# An antibody Fv against the lectin domain of Aspergillus alpha-galactosidase A

The binder covers a surface made mostly of loops on the ricin B-type lectin domain of probable alpha-galactosidase A from Aspergillus fumigatus. All structures and outcomes here come from structure prediction; no binding was measured.

Target: CSTVIPTGIVFNTASGNCLTDENGERVGFEACRGSETQIWQVSELGYLRPLSRTSHCLTGGSQASVQLCTEQKNQQWAYAITGILKNEHTEMCLTEGTGISQCGFERDSQVFGLPSGVDIKP

Starting Fv: VH: QVQLQQSGPRLVRPSQTLSLTCAISGDSLSSRGVLASWIRQSPSRGLEWLGRTSFGPGGKDDYAVSVKSRITVNPDTSRNQFTLQLNSVTPEDTALYYCARDDLFSFSSPNVFYYWGQGTLVTVSS VL: QSALTQPASVSGSPGQSITISCTGTSSDVSSLLLVSWYQQHPDKAPKVLLYEVSNRPSGVSSRFSGSKSGNTASLTISGLQAEDQADYHCSSLDESQGTVFGGGTKLTVL

Here is the predicted structure of the unmutated complex.
């Protein structure tokens, strides 16, 4: 058997909605349906690639987006035990609704479940 | 421990509305993300998911295509329960009805039915 | 009609291993990453055995394991016991239908 990259859904633990690759550079949250736009590969370095576009990475900036992978820190995400996904460049958190916002542990919109087997190394 | 207790009529006449209630104990739903579903079972169709609702903020309802025009699933966080309403029933709606839910905080996966009610056999006939 | 195909029945003797398949179409390769498996004894509600292919909830015996290859997911029961005699259902998400179940498999322990 080959080594398998952890692959599955990324979902908000309050809403139950799934992180979804949308048209263009857009990303959002929609009801979970198991399409390739909602299945993400999560690397040990914290890159999140949708199966719909495996050459592309979840990217943080003034807003969250899906862009061609560049191996830059704005495409690396740290996953804390609290369930937040923090962008290594902006130090802001993935957020349902606004896309990316200042990290706040008490906010329901920033706590996510990731695929089984995810182990992001520092 | 979480328990789901179903109630509602066991006999419904054709063209009427089937209404079932699922009460949840052992857990408060007002502060937690929960997806709650209705599922039915018959010899001819096996297990059939009908629809779901969310008790969490921002959650989205979803319904099976086969019943979408006739079904409503409603949460009631104040009474810690959710309901099924299925309109215009026919004998083909005769089935064993289950309520079920996930636990987004404890089991880390939506749309996995961790907790089930006891089942209610509903017969649709004159 | 179910979008997921399971064999109608399987059988095995105590101590053996058996495997139950759950096959979708070629369009289900990605969605079967989300497959879950349920055990249902007569007159009882289903009970989850596995989710996301191979994860076992707390309290589920390690004799139950899961795998996936392409558009086929599999449940394997090792060390078969009399109490494993039950119906087994797979379930997954479907892009157009929401949640779907397989037709179910009756396991007989000989």
């Amino acid at each position: 058997c080959s080594t398998v990259i952890p692959t599955g859904i990324v979902f908000n633990t309050a809403s139950g909605n799934c992180l979804t690759d949308e048209n263009g550079e857009r990303v959002g949250f929609e009801a979970c349906r198991g399409s390739e736009t909602q299945i993400w590969q999560v690397s040990e370095l914290g890159y999140l690639r949708p199966l719909s576009r495996t050459s592309h990475c979840l990217t943080g900036g003034s807003q969250a987006s899906v862009q061609l992978c560049t191996e830059q820190k704005n495409q690396q995400w740290a996953y804390a035990i609290t369930g937040i996904l923090k962008n290594e460049h902006t130090e802001m958190c993935l957020t349902e609704g606004t896309g990316i916002s200042q990290c706040g542990f008490e906010r329901d919109s920033q706590v996510f479940g990731l695929p089984s087997g995810v182990d992001i190394k520092p | 421990q979480v328990q789901l207790q179903q109630s509602g009529p066991r006999l419904v006449r054709p063209s009427q509305t089937l209404s079932l209630t699922c009460a949840i104990s052992g857990d408060s739903l007002s502060s937690r993300g929960v997806l709650a579903s209705w599922i039915r079972q018959s010899p001819s169709r096996g297990l059939e998911w009908l629809g779901r609702t969310s008790f969490g903020p921002g959650g989205k309802d979803d319904y099976a295509v086969s019943v979408k025009s006739r079904i409503t699933v409603n949460p009631d966080t104040s009474r810690n329960q959710f309901t099924l309403q299925l309109n215009s029933v026919t004998p083909e709606d005769t089935a064993l009805y289950y309520c079920a839910r996930d636990d987004l905080f404890s089991f880390s996966s939506p749309n996995v039915f961790y907790y089930w009610g006891q089942g209610t056999l509903v017969t649709v006939s004159s | 009609q179910s979008a997921l195909t399971q064999p109608a029945s399987v059988s095995g003797s105590p101590g053996q291993s058996i495997t139950i398949s759950c096959t979708g179409t070629s369009s289900d390769v990605s969605s079967l990453l989300l497959v879950s498996w349920y055990q249902q004894h007569p007159d009882k509600a289903p009970k989850v055995l596995l989710y996301e292919v191979s994860n076992r909830p707390s309290g589920v015996s390690s004799r139950f394991s899961g795998s996936k290859s392409g558009n086929t997911a599999s449940l394997t029961i090792s060390g078969l016991q009399a109490e494993d005699q039950a119906d087994y259902h797979c379930s997954s998400l479907d892009e157009s239908q929401g949640t779907v179940f397989g037709g179910g498999t009756k396991l007989t322990v000989l």

H: and L: mark the binder's heavy and light chains, each numbered sequentially; target residues have no prefix. Each design is built from and compared with the incumbent, the best so far.

## The light chain near Arg33 and Gly34

Design 1 makes L:Glu95Ser in CDR-L3, where the glutamate rests against Ser35 and has a backbone hydrogen bond with Arg33. Swap in serine and the binder is predicted to bind much like the incumbent. Both contacts survive, suggesting that neither needs the carboxylate.

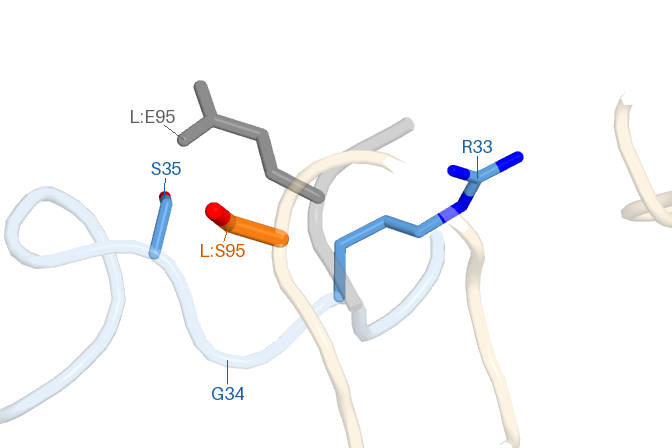
L:Glu95Ser beside Arg33, Gly34 and Ser35, with the old side chain gray, the new one orange and target residues blue. Dashes in these pictures mark polar contacts in a single prediction; the discussion ignores those that don't recur across predictions.

Design 2 pairs L:Ser30Gly in CDR-L1 with L:Gln97Glu in CDR-L3. The serine grazes Gly34, Glu36, Ile39 and Leu51, and the glutamine grazes Arg33. Against the target, this variant is predicted to perform worse. The new residues remain peripheral, while H:Pro57 and H:Leu104 lose packing elsewhere. Glycine may loosen its loop, but this design cannot separate the mutations.

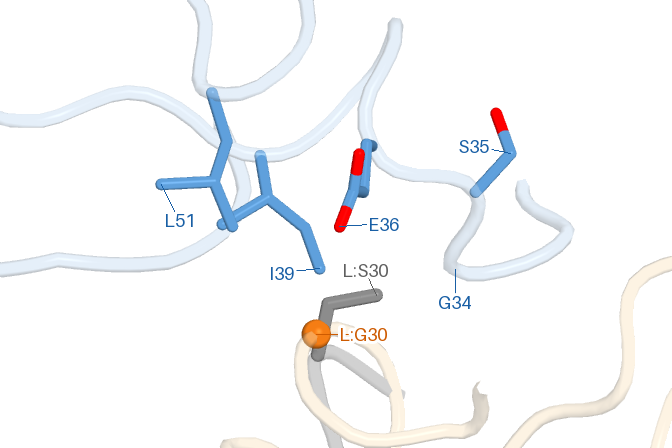
L:Ser30Gly near Gly34, Glu36, Ile39 and Leu51.

## CDR-H2 along Ala14 to Asn17

Design 3 combines H:Pro57Ile and H:Gly59Thr. The proline lies against Ala14 and Asp108; the glycine brushes Ser15. Incorporating both is expected to reduce affinity. Threonine hydrogen-bonds to the Ser15 backbone, but isoleucine gives up the proline's packing and H:Gly58 loses its bond to Asn17, which may outweigh the gain.

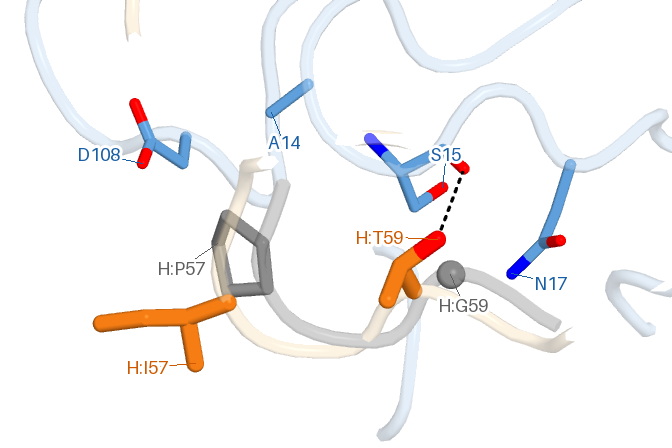
H:Pro57Ile and H:Gly59Thr with Ala14, Ser15, Asn17 and Asp108.

Design 4 carries H:Ser54Asn and H:Lys60Asn. The serine skims Ser15, while the lysine leans on Asn17 and hydrogen-bonds to the Phe29 backbone. The annotation for this pair: no real change in predicted binding. H:Asn54 bonds to the Ala14 backbone, perhaps offsetting the contacts that the shorter H:Asn60 surrenders.

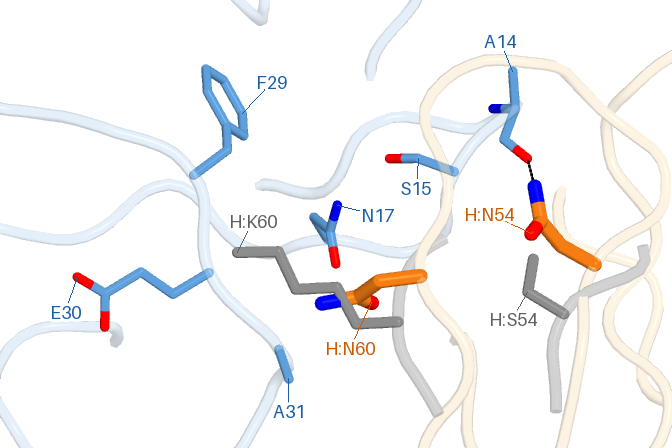
H:Ser54Asn and H:Lys60Asn with Ala14, Ser15, Asn17 and Phe29.

## CDR-L3 and the surrounding loops

Design 5 makes L:Gly98Glu, replacing a glycine in faint contact with Arg33. A look at the prediction shows that it severely impairs binding. The Fv can no longer be placed reliably, so new contacts cannot be read. An acid near arginine seems attractive, but the loop may need glycine's small size or backbone freedom.

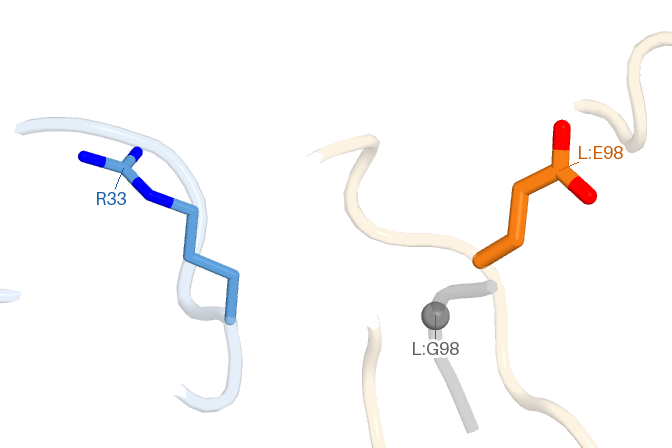
L:Gly98Glu with Arg33.

Design 6 combines H:Gly33Met, L:Asn55Tyr and L:Gly98Tyr. H:Gly33 brushes Thr13 and Ala14, L:Asn55 hydrogen-bonds to Ser116, and L:Gly98 borders Arg33. For predicted binding, the set is strongly detrimental. No dependable arrangement emerges. Losing L:Gly98 could suffice, though the other bulky replacements may contribute.

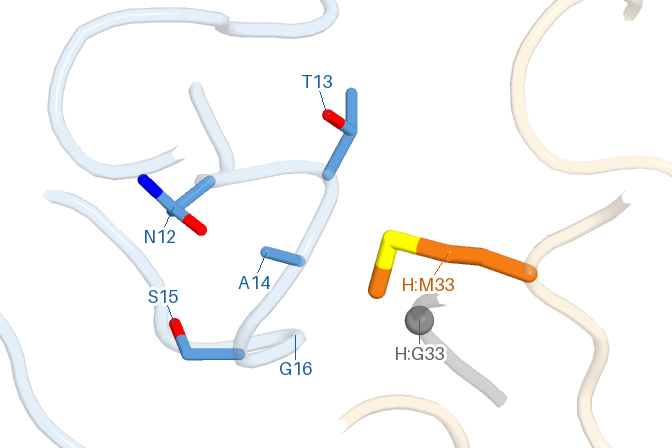
H:Gly33Met with the target loop from Asn12 to Gly16.

Design 7 makes L:Gln97Glu alone, at the glutamine that grazes Arg33. Swap in glutamate and the Fv ends up a slightly stronger predicted binder, becoming the incumbent. The glutamate holds no lasting target contact, so contacts do not explain the gain. The result points to L:Ser30Gly as the likely liability in design 2.

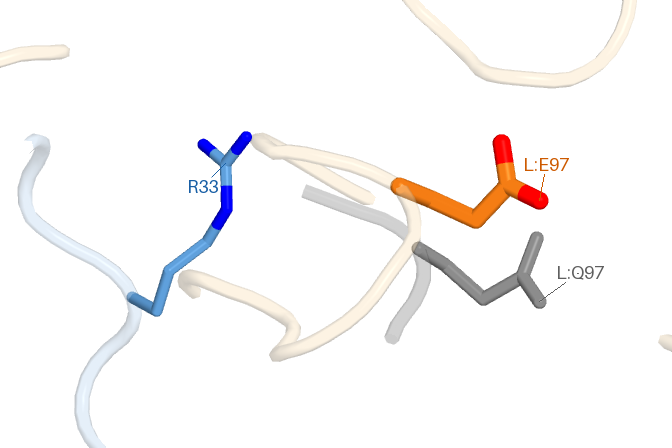
L:Gln97Glu with Arg33.

Design 8 joins H:Phe107Ile in CDR-H3 to L:Gly98Ser. The old residues lightly touch Tyr79 and Arg33, respectively. Against the target, the variant is computed to perform far worse than the incumbent. Its placement is uncertain. Even serine may be too much at L:98, although its effect is not isolated.

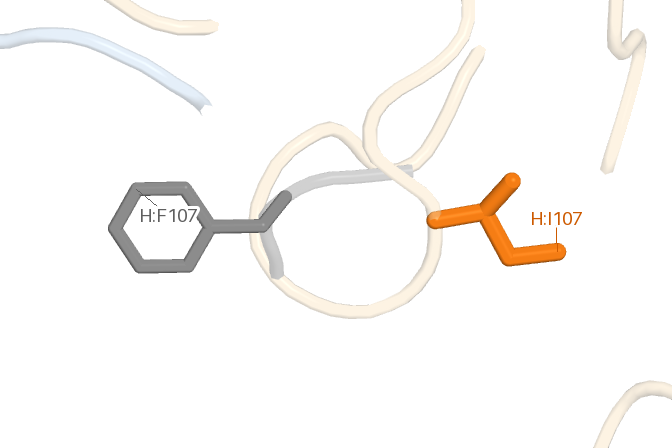
H:Phe107Ile, with the old binder laid onto the new pose.

Design 9 pairs H:Pro110Glu with L:Gly98Tyr. The proline nestles against Ile9, Phe11 and Cys32, and the glycine borders Arg33. Incorporating both is predicted to reduce affinity sharply. No trustworthy complex results. Putting a charge on a nonpolar patch could compound the loss of the glycine.

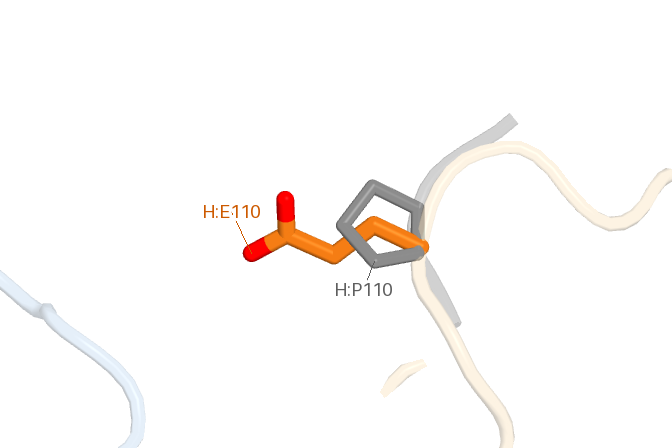
H:Pro110Glu, with the old binder superimposed on the new pose.

## Around Asp108 and Phe11

Design 10 carries H:Arg32Asp and H:Gly59Thr. The CDR-H1 arginine forms a salt bridge with Asp108; the glycine skims Ser15. The annotation here: modelled binding is about the same. Aspartate just reaches Arg107, and threonine finds no stable partner. The binder shifts, and H:Arg52 gains bonds to the Ser15 and Gly16 backbones, possibly compensating for the lost bridge.

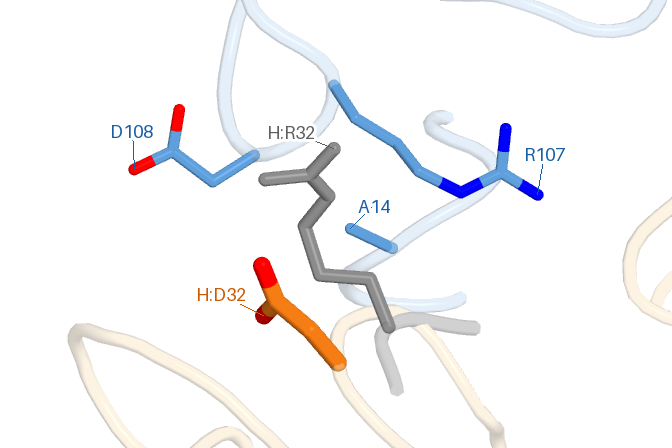
H:Arg32Asp with Ala14, Arg107 and Asp108.

Design 11 combines H:Gly56Arg, H:Ser109Pro and L:Glu95Ser. In the incumbent these positions make only glancing contacts: glycine with Ala14, serine with Ile9 and Phe11, glutamate with Arg33 and Ser35. The set is worth a look, because it improves predicted binding, and all three mutations carry forward.

H:Arg56 forms a salt bridge with Asp108, H:Pro109 rests on Phe11, and L:Ser95 meets Ser35 and bonds backbone to backbone with Arg33. Charge pairing and proline's fit against an aromatic ring are plausible causes, since L:Glu95Ser alone is neutral in design 1, but no single mutation can take the credit.

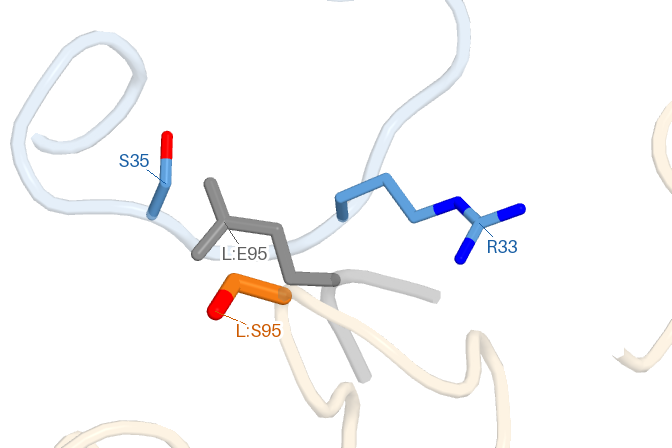
L:Glu95Ser with Arg33 and Ser35.

## CDR-H3 at Thr13, Val111 and Phe112

Design 12 makes H:Phe107Ile and L:Ser95Glu. The phenylalanine now sits against Thr13, Gly83, Val111 and Phe112, while the serine holds Arg33 and Ser35. For predicted binding, the pair is detrimental. Glutamate keeps the serine's partners, but isoleucine retains only Thr13, so lost ring packing is the likelier cause.

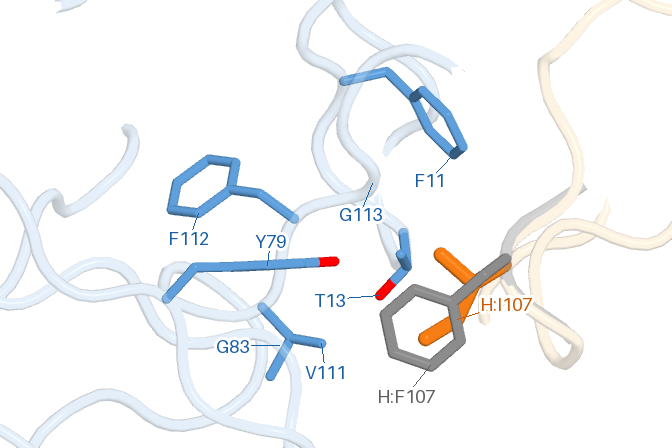
H:Phe107Ile with Thr13, Gly83, Val111 and Phe112.

Design 13 changes the same two residues through H:Phe107Asn and L:Ser95Glu, and adds L:Ser31Gly at a serine with no persistent contact. Swap these in and the Fv ends up a weaker predicted binder. Asparagine only skims Phe11 and Thr13, glycine brushes Gly34, and glutamate keeps Arg33 and Ser35. A small polar amide probably suits this largely nonpolar site poorly.

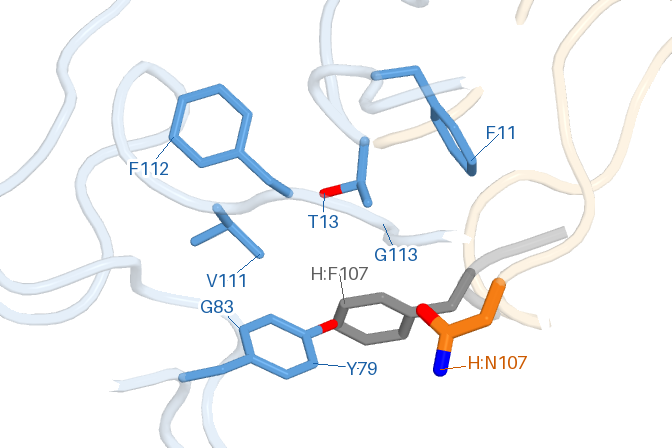
H:Phe107Asn with Phe11, Thr13, Val111 and Phe112.

Design 14 combines H:Lys60Tyr, H:Phe107Thr and H:Pro110Leu. Lysine contacts Asn17, Phe29 and Glu30, phenylalanine occupies the site by Val111, and proline covers Ile9, Phe11 and Cys32. Against the target, this variant is predicted to perform far worse. Its binding geometry is unresolved; disturbing several contact patches together may leave too little to position it.

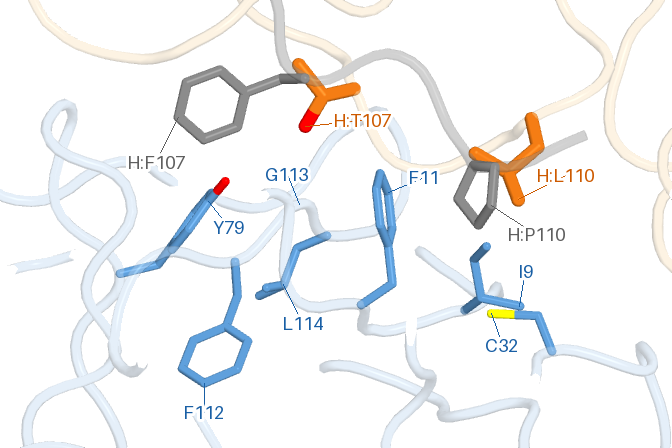
H:Phe107Thr and H:Pro110Leu with Ile9, Phe11, Cys32 and Phe112.

Design 15 carries H:Phe107Leu, H:Ser108Ile and L:Ser30Gly. Next to the well-packed phenylalanine, H:Ser108 grazes Phe11; L:Ser30 has no regular partner. Incorporating all three is expected to leave affinity about unchanged. Leucine loosely touches Phe11, Thr13, Tyr79, Phe112 and Gly113, isoleucine grazes Phe11, and glycine stays free. Leucine may preserve enough nonpolar coverage where the beta-branched H:Ile107 does not, or the accompanying mutations may compensate. The incumbent stays.

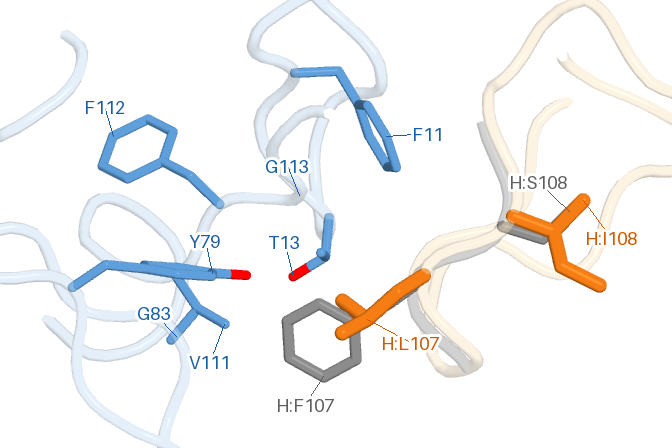
H:Phe107Leu and H:Ser108Ile with Phe11, Thr13, Tyr79 and Phe112.

## The heavy chain at Thr13 and Ser15

Design 16 pairs H:Gly58Asp with H:Phe105Ala. The old residues make marginal contact with Asn17 and Thr13, respectively. The annotation: slightly better predicted binding, and both mutations are kept. Aspartate lies against Ser15 and has a backbone hydrogen bond with Asn17, while alanine still brushes Thr13. The closer CDR-H2 fit may explain the gain, though neither mutation is tested alone.

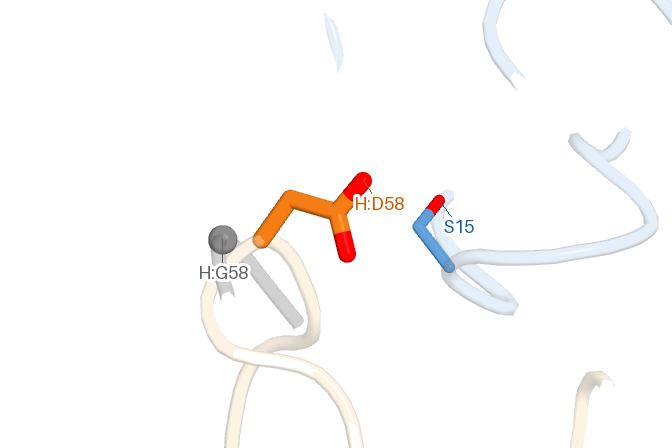
H:Gly58Asp with Ser15.

## The whole interface

Design 16 is the overall best, predicted to bind far better than the start. It carries H:Gly56Arg, H:Gly58Asp, H:Phe105Ala, H:Ser109Pro, L:Glu95Ser and L:Gln97Glu.

Final Fv: VH: QVQLQQSGPRLVRPSQTLSLTCAISGDSLSSRGVLASWIRQSPSRGLEWLGRTSFRPDGKDDYAVSVKSRITVNPDTSRNQFTLQLNSVTPEDTALYYCARDDLASFSPPNVFYYWGQGTLVTVSS VL: QSALTQPASVSGSPGQSITISCTGTSSDVSSLLLVSWYQQHPDKAPKVLLYEVSNRPSGVSSRFSGSKSGNTASLTISGLQAEDQADYHCSSLDSSEGTVFGGGTKLTVL

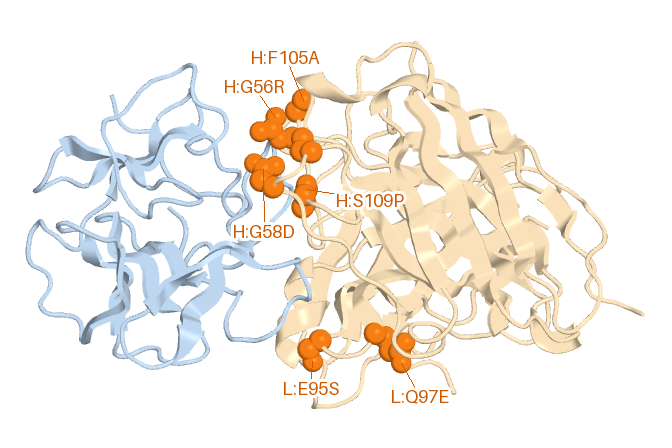
The final complex, with the target pale blue, the binder pale orange and side chains that differ from the start as orange spheres.

The predictions favor a nonpolar CDR-H3 face: H:Leu104, H:Pro109 and H:Pro110 around Phe11, and phenylalanine at H:107 against Val111 and Phe112, with leucine a possible substitute. H:105 appears to need no ring.

Around that face they favor complementary charges, with H:Arg56 at Asp108, H:Lys60 at Glu30 and H:Asp62 at Arg33, although the lysine appears replaceable in design 4. H:Asp58 and L:Ser95 add backbone hydrogen bonds, while L:Leu34 covers Ile9 and Ile39 and L:Leu93 covers Cys32 to Gly34.

Above all, the predictions favor keeping L:Gly98, since every design replacing it fares far worse. On the less certain evidence of combined mutations, they also argue against polar or beta-branched residues at H:107 and against replacing H:Pro57 or H:Pro110.